Client: Here are the two sequences.

Target, a ferrochelatase from Nitrososphaerota, possibly just one domain of it: MLPKNGYHYDRLKSSLERALSVLGDSSKQNLLLYLTTHGISFEEGQCSVAEIENALRRVFGSGSTIITDRMHRELQSIPE

Starting minibinder, 92 residues: SNEEEKNEAILISIFRLLYHVKMYYDENGEKLSKIAKKFIKKGEKIALKLIKNPGEELSEKDKKELIKILDELAKEKPKFAEEVEELKELLQ

Folding the sequences together gives this model.
């Protein structure tokens, strides 16, 4: 019926894209493609925040926290 | 395979350096230098090749061209020297 987390599919992808905007379009698309080839499915609504965070940590190490913190804040705009 | 593992390490190192270079110029409001533009262009091209062909060894031409660009980048911006050496080690 709904994607896995209902509201997270569209917000996850858009939040990640905004967090990666400093890379520019080509590098962003390359990274998104890399994530897809490593099991992140943005098109099926089956990715989780944890999977994205783990993948970003693999690529960026501890520096990934800046990216993941921004994603979390946008996903948790109203956690109540 | 050994080549896939090596290519994965190369790809990750390229992504890290691309990110750090872009962040540096963005945070400082600085216009990209000629060598930074060369690195971004070549790095993006090689990254795409490795994503699409993870089991194929990079050509010697691509390795040598990237190494030359990396040396110039580190000379221009010594703050990148450690990451440049890490990537060069993987390419050799």
């Amino acid at each position: 019926m709904l994607p896995k987390n209902g509201y997270h599919y569209d917000r996850l992808k858009s939040s990640l894209e905004r967090a990666l905007s400093v890379l520019g379009d080509s590098s962003k698309q390359n990274l998104l493609l890399y994530l897809t080839t490593h099991g992140i499915s943005f098109e099926e609504g089956q990715c989780s925040v944890a999977e994205i965070e783990n993948a970003l940590r693999r690529v960026f190490g501890s520096g990934s926290t800046i990216i993941t913190d921004r994603m979390h804040r946008e996903l948790q705009s109203i956690p109540e | 395979s050994n080549e896939e593992e090596k290519n994965e390490a190369i790809l990750i190192s390229i992504f890290r350096l691309l990110y750090h270079v872009k962040m540096y110029y963005d945070e400082n409001g600085e216009k990209l230098s000629k060598i930074a533009k060369k690195f971004i262009k070549k790095g993006e091209k090689i990254a795409l090749k490795l994503i699409k062909n993870p089991g194929e060894e990079l050509s010697e031409k691509d390795k040598k061209e990237l190494i030359k660009i990396l040396d110039e980048l580190a000379k221009e911006k010594p703050k990148f020297a450690e990451e440049v050496e890490e990537l060069k080690e993987l390419l050799q």

Where do they meet?

Consultant: The site is mostly helical. It includes the target's hydrophobic Val22, Leu23, Leu31, Val59, Phe60 and Ile67, its polar Ser26, Ser27 and Asn30, and its Tyr34 and His38. The binder's first helix makes most of the contacts, with Glu44 and Ile51 contributing from the second. All structures and outcomes here come from computation, with nothing measured experimentally. Each mutant is built on the running best and compared with it.

Client: What happens with Glu8Trp+Arg16Ser?

Consultant: It is a far poorer predicted binder. In the starting design, Glu8 hydrogen-bonds to the target's Tyr34 and His38, and Arg16 to the backbone of its Arg58 and Val59. The mutant has no reliable placement, and the blame cannot be divided between the replacements.

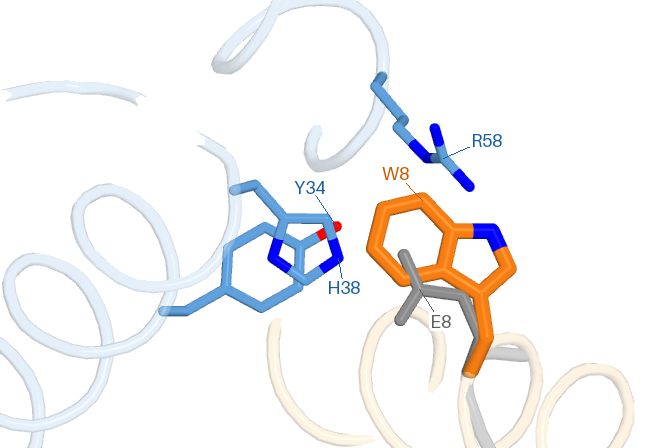
Glu8Trp overlaid on the earlier pose near target Tyr34, His38 and Arg58, with the old side chain gray, the new one orange and target residues blue. In every panel, a dashed line is a polar contact in that particular model; the discussion ignores those that don't recur across predictions.

Client: And Glu44Arg, on the second helix?

Consultant: The modelled interaction gets weaker. Glu44 lies against the target's Ser26 and Ser27, hydrogen-bonding to Ser27 and, through its backbone, to Asn30. Arginine leaves the pose uncertain; a long, positive side chain probably suits this spot less than an acid.

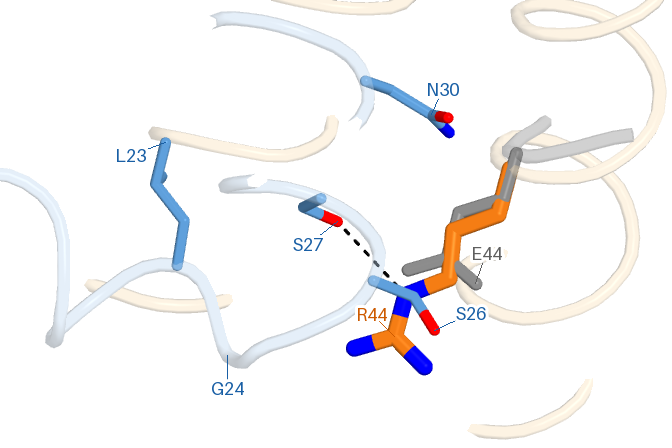
Glu44Arg with target Ser26, Ser27 and Asn30.

Client: What about Asp26Phe+Glu44Asp?

Consultant: The modelled interaction gets much stronger, and this becomes the running best. Asp44 hydrogen-bonds to both target serines, Ser26 and Ser27, and keeps the backbone bond to Asn30. Asp26 touched the target's Val22, whereas Phe26 finds no consistent partner here. The shorter acid is a plausible explanation, but neither replacement is isolated.

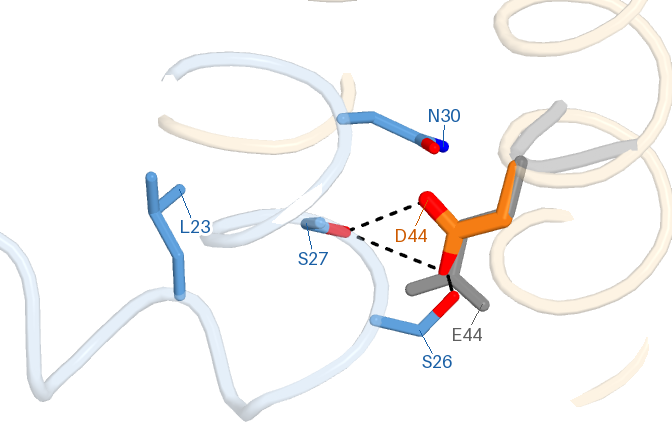
Glu44Asp with target Ser26, Ser27 and Asn30.

Client: How does Phe15Leu fare?

Consultant: Predicted binding is far poorer. Phe15 nestles among the target's Asn30, Leu31, Tyr34 and Val59, and with leucine no dependable pose emerges. Hydrophobicity alone seems insufficient without the broad, flat ring.

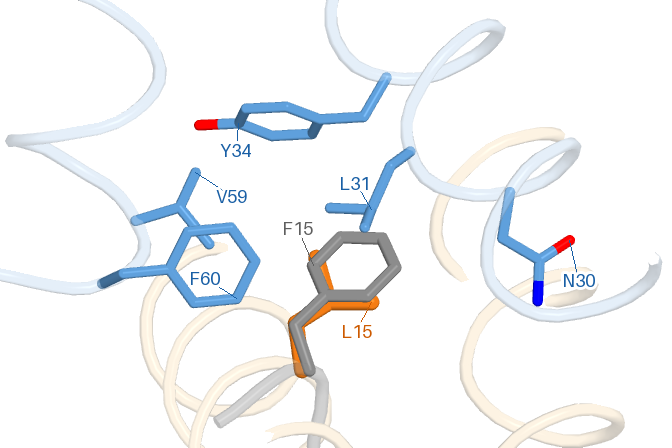
Phe15Leu among target Asn30, Leu31, Tyr34 and Val59.

Client: And Leu48Ile?

Consultant: The modelled interaction weakens sharply. Leu48 only grazes the target's Asn30 and Leu33. Ile48 rests against Asn30, and the binder's Tyr19 gains a bond to the target's Gly63 backbone, but first-helix contacts with target Val22, Val59 and Phe60 drop away. Perhaps branching near the backbone shifts how the helices sit.

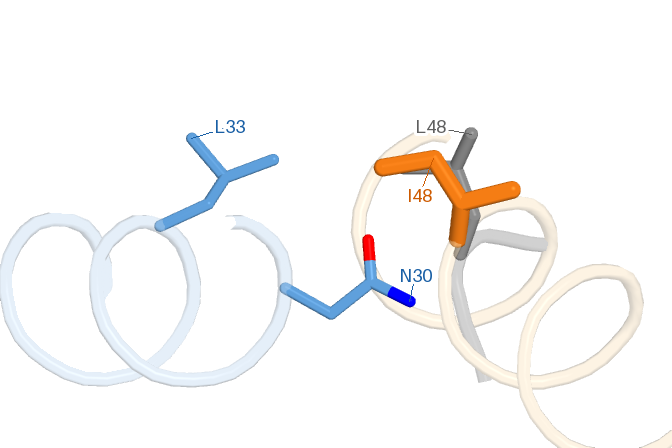
Leu48Ile beside target Asn30 and Leu33.

Client: What does Asp44Gly do?

Consultant: It makes a much poorer predicted binder. The backbone bond to the target's Asn30 survives, but the contacts with its Ser26 and Ser27 vanish, as does the bond from binder Lys22 to Ser27. This suggests the aspartate side chain matters, though glycine may also loosen the helix.

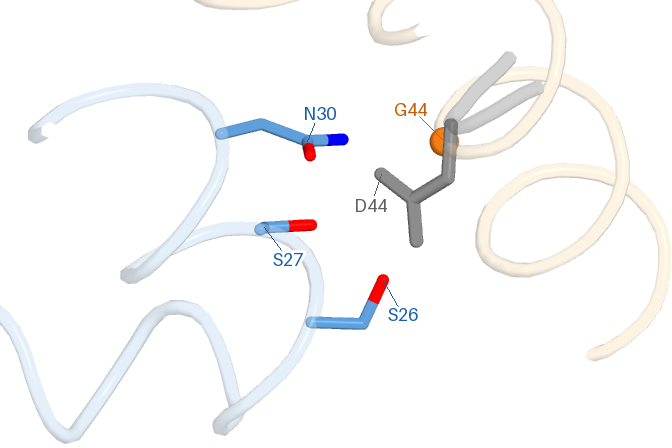
Asp44Gly with target Ser26, Ser27 and Asn30.

Client: How about Arg16Trp?

Consultant: The modelled interaction gets far weaker. Tryptophan still touches the target's Phe60 and reaches Gly63, but loses arginine's hydrogen bond to the Val59 backbone. Binder Tyr19 also loses contact with target Val22. Bulk apparently cannot substitute for a flexible hydrogen-bond donor.

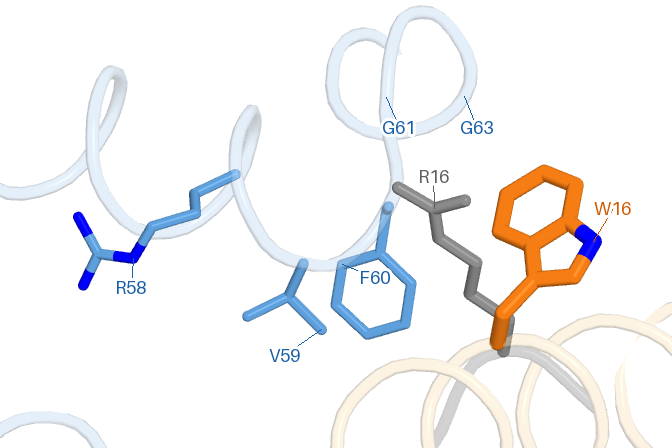
Arg16Trp near target Val59, Phe60 and Gly63.

Client: And Lys22Leu+Leu48Tyr?

Consultant: That pair is a poorer predicted binder. Leu22 stays against the target's Leu23 but cannot make lysine's hydrogen bonds to the Leu23 backbone and Ser27. Tyr48 settles against target Leu33. The missing bonds could explain the decline, but so could the larger residue at 48.

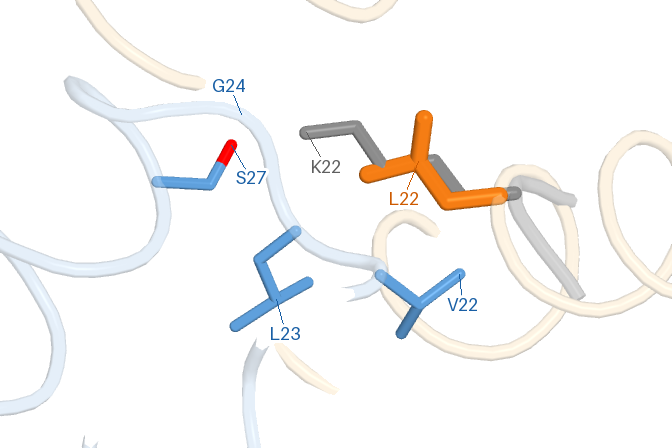
Lys22Leu near target Val22, Leu23, Gly24 and Ser27.

Client: What comes of Leu11Lys?

Consultant: The modelled interaction is essentially unchanged, so Leu11 stays. Both side chains lean on the target's Tyr34, and lysine's hydrocarbon stem can presumably stand in for leucine.

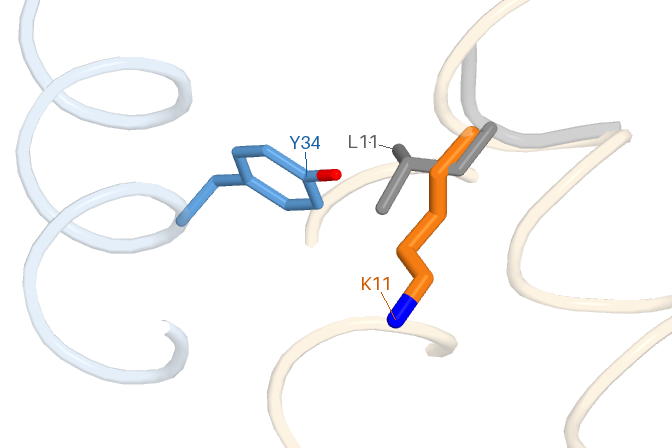
Leu11Lys beside target Tyr34.

Client: And Phe15Tyr?

Consultant: It is a much poorer predicted binder, with no trustworthy pose. The only addition is a hydroxyl, which may be hard to accommodate where the binder's ring meets the target's Leu31 and Val59.

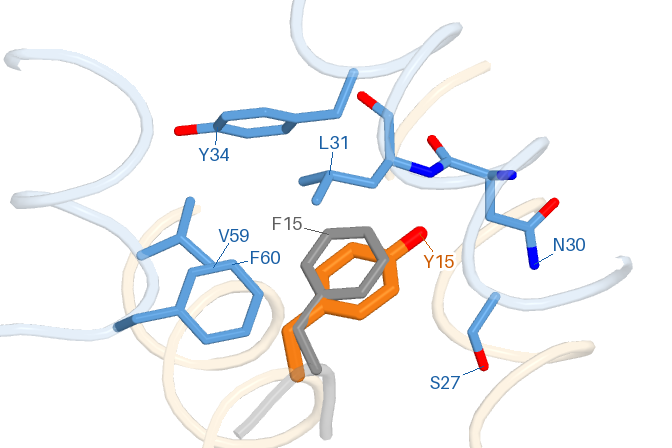
Phe15Tyr among target Asn30, Leu31, Tyr34 and Val59.

Client: What about Glu8Asp?

Consultant: The modelled interaction gets stronger, and Asp8 joins the running best. It keeps glutamate's hydrogen bonds to the target's Tyr34 and His38, while binder Lys22 regains a contact with target Val22. The contacts hardly explain the gain, though a shorter acid may give up less freedom on binding.

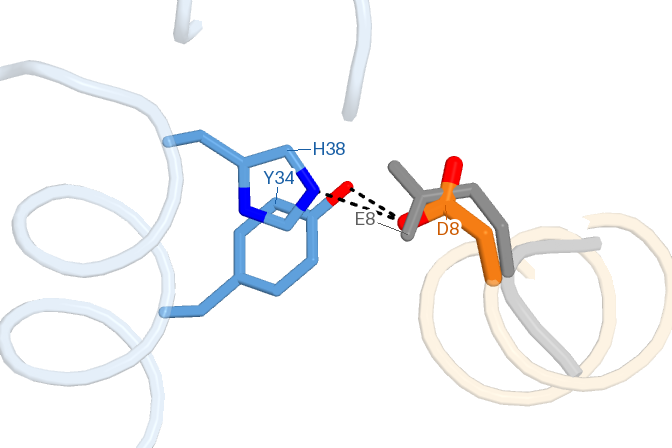
Glu8Asp with target Tyr34 and His38.

Client: How does Phe15Leu+Arg16Gln turn out?

Consultant: Predicted binding is far weaker, and the placement is unresolved. The pair removes the ring lying against the target's Leu31, Tyr34 and Phe60, and the arginine bonded to its Val59 backbone. Phe15Leu was already costly alone, so this says little about glutamine.

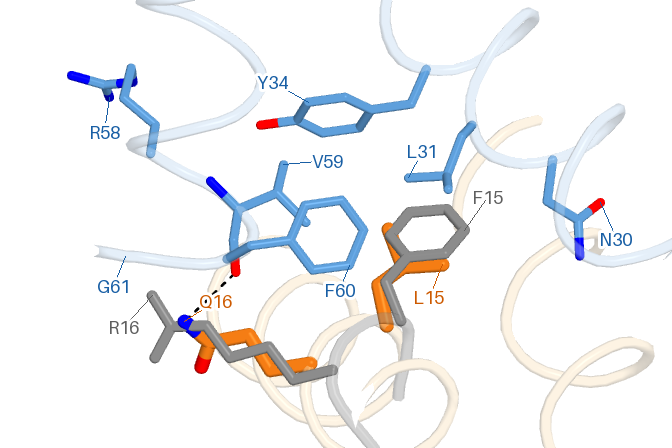
Phe15Leu+Arg16Gln near target Leu31, Tyr34, Val59 and Phe60.

Client: And Lys22Gln?

Consultant: This is a better predicted binder and becomes the running best. Gln22 keeps the contact with target Leu23 and the bond to Ser27, lets go of Val22, and moves its backbone partner from Leu23 to Gly24. A neutral amide, able to donate and accept hydrogen bonds, may suit this loop edge. The gain comes despite binder Asp8 losing its bond to target His38, and Asp44 its bond to Ser26.

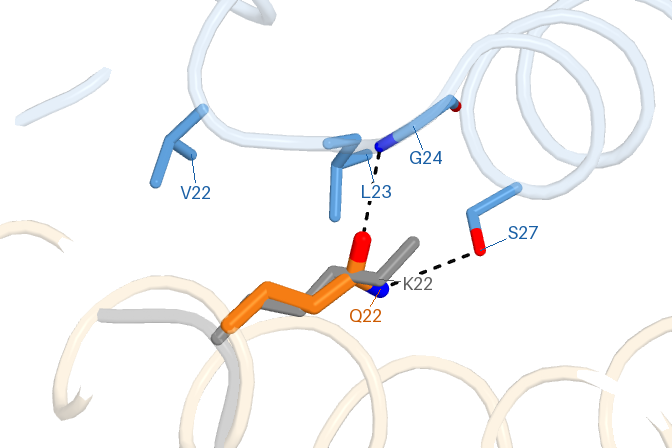
Lys22Gln near target Leu23, Gly24 and Ser27.

Client: What happens with Leu11Met+Arg16Tyr?

Consultant: The modelled interaction becomes much weaker. Met11 keeps the contact with target Tyr34, and binder Asp8 recovers its bond to His38. Tyr16 touches the target's Phe60 but lacks the bond to its Val59 backbone. That echoes Arg16Trp, making position 16 the likelier cause, though methionine is not cleared.

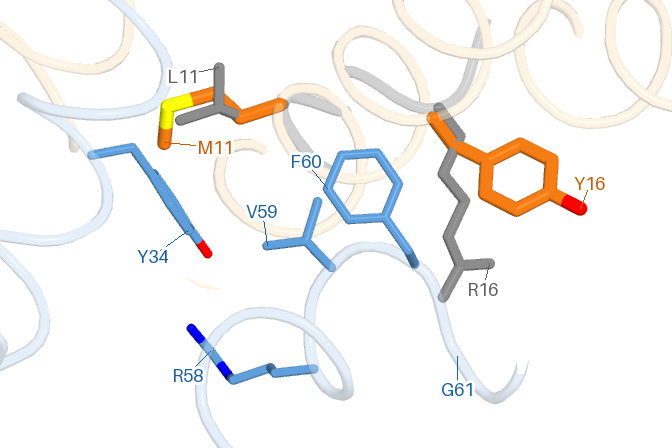
Leu11Met+Arg16Tyr near target Tyr34, Val59 and Phe60.

Client: And Leu18Lys?

Consultant: A far poorer predicted binder results. Leu18 only brushes the target's Leu23 and Ser27. Lys18 hydrogen-bonds to Ser27, while binder Gln22 loses its bonds to both Ser27 and Gly24. New bonds to the target's Arg58 and Gly63 backbones do not compensate. Lysine may be displacing a better-placed neighbor.

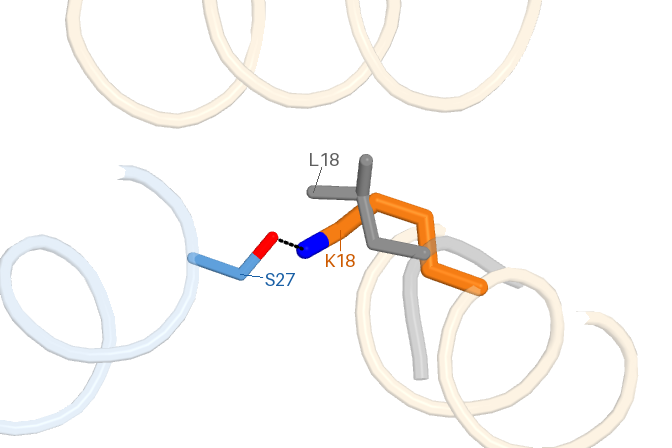
Leu18Lys beside target Ser27.

Client: What does Tyr19Trp do?

Consultant: It leaves the modelled interaction about level, and Tyr19 stays. Tryptophan covers the same target residues, Val22, Leu23, Phe60 and Ile67, and adds Leu20. This hydrophobic patch seems to accept either ring without rewarding the extra size.

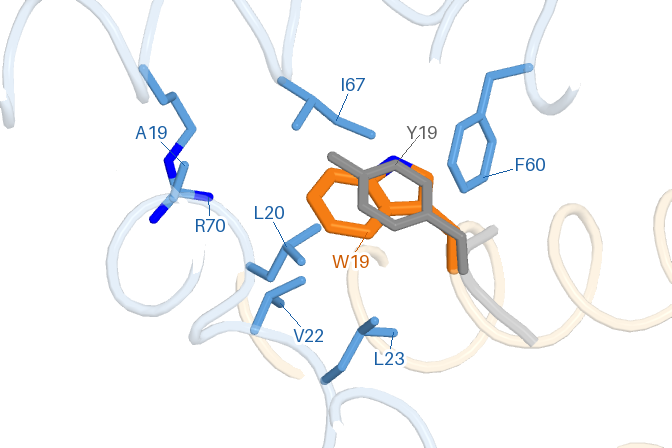
Tyr19Trp among target Leu20, Val22, Leu23, Phe60 and Ile67.

Client: How about Leu11His+Asp44Tyr?

Consultant: The modelled interaction gets far weaker, with no convincing pose. Leu11 lay against the target's Tyr34, and Asp44 bonded to its Ser27. Losing the small acid would fit the glycine result, but histidine may contribute too.

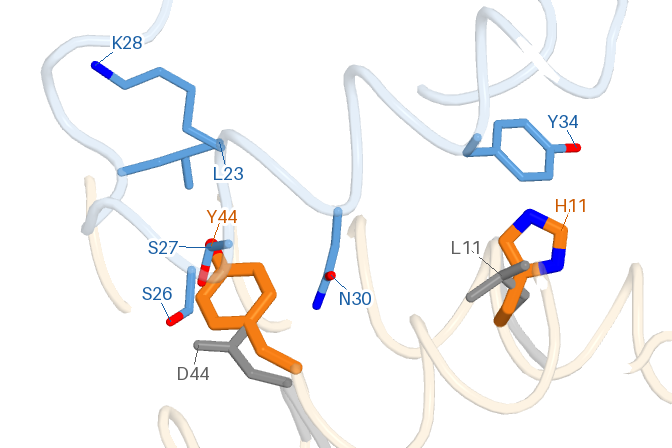
Leu11His+Asp44Tyr overlaid on the earlier pose near target Ser26, Ser27, Asn30 and Tyr34.

Client: And Leu11Gln+Leu18Tyr?

Consultant: It is a much poorer predicted binder. Gln11 still meets the target's Tyr34, Tyr18 presses against its Ser27, and binder Ile51 loses contact with target Asn30. Crowding at 18 is possible, but these contacts do not settle which replacement is responsible.

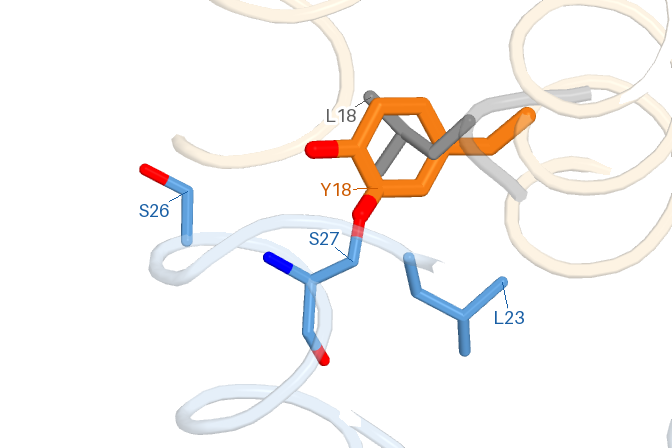
Leu18Tyr near target Leu23, Ser26 and Ser27.

Client: What about Phe15Tyr on the current running best?

Consultant: Again the modelled interaction gets far weaker, this time with a pose to inspect. Tyr15 hydrogen-bonds to the backbone of target Asn30 and Leu31 but loses phenylalanine's contact with Tyr34. Binder Gln22 also switches from the target's Gly24 back to Leu23. Satisfying the hydroxyl seems to cost the ring its fit.

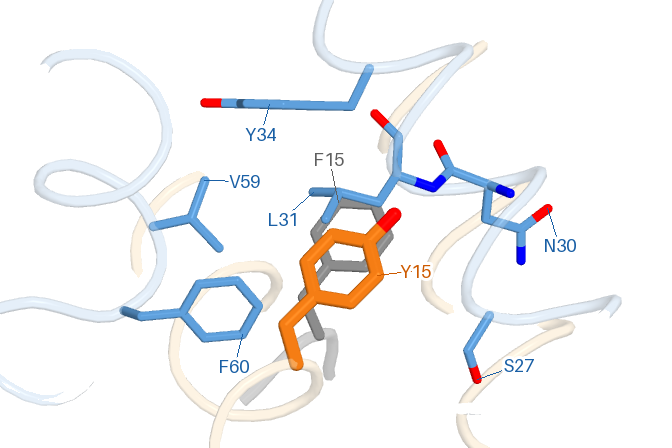
Phe15Tyr with target Asn30, Leu31, Tyr34 and Val59.

Client: Which design is best overall?

Consultant: The one carrying Glu8Asp+Lys22Gln+Asp26Phe+Glu44Asp. It is a far better predicted binder than the start, with a confidently modelled interface in which binder Phe26 now touches target Val22.

Its sequence: SNEEEKNDAILISIFRLLYHVQMYYFENGEKLSKIAKKFIKKGDKIALKLIKNPGEELSEKDKKELIKILDELAKEKPKFAEEVEELKELLQ

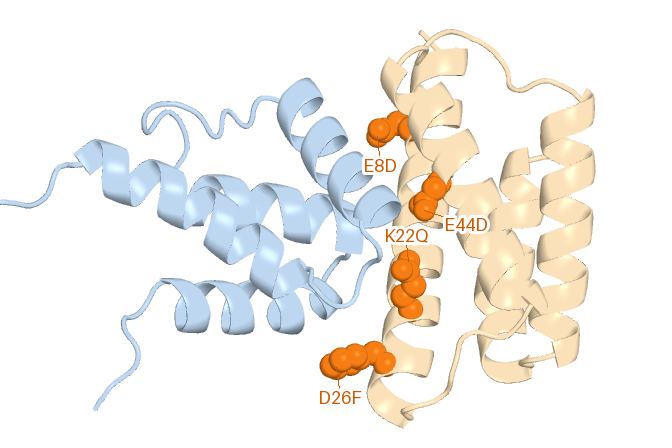
The whole final complex, with the target pale blue, the binder pale orange and the side chains that differ from the start as orange spheres.

Client: So what does this target want from a binder?

Consultant: The predictions favor a hydrophobic center with well-placed polar side chains around it. On the binder, that means phenylalanine at 15, against the target's Leu31, Tyr34 and Val59, and tyrosine or tryptophan at 19, over its Leu23, Phe60 and Ile67. Binder Ile12, Met23 and Ile51 add contacts but were never varied.

Around the center, they favor arginine at 16 for the target's Val59 backbone, aspartate at 8 for its Tyr34, glutamine at 22 for its Gly24 and Ser27, and aspartate at 44 for the serines. The separate value of binder Phe26 is unknown, and position 11 tolerates lysine.

They argue against leucine or tyrosine at 15, aromatics at 16, and glycine or arginine at 44. They also favor keeping the binder's Leu18 and Leu48, although both hardly touch the target. An extra contact is no guarantee of stronger predicted binding, especially when established ones are lost.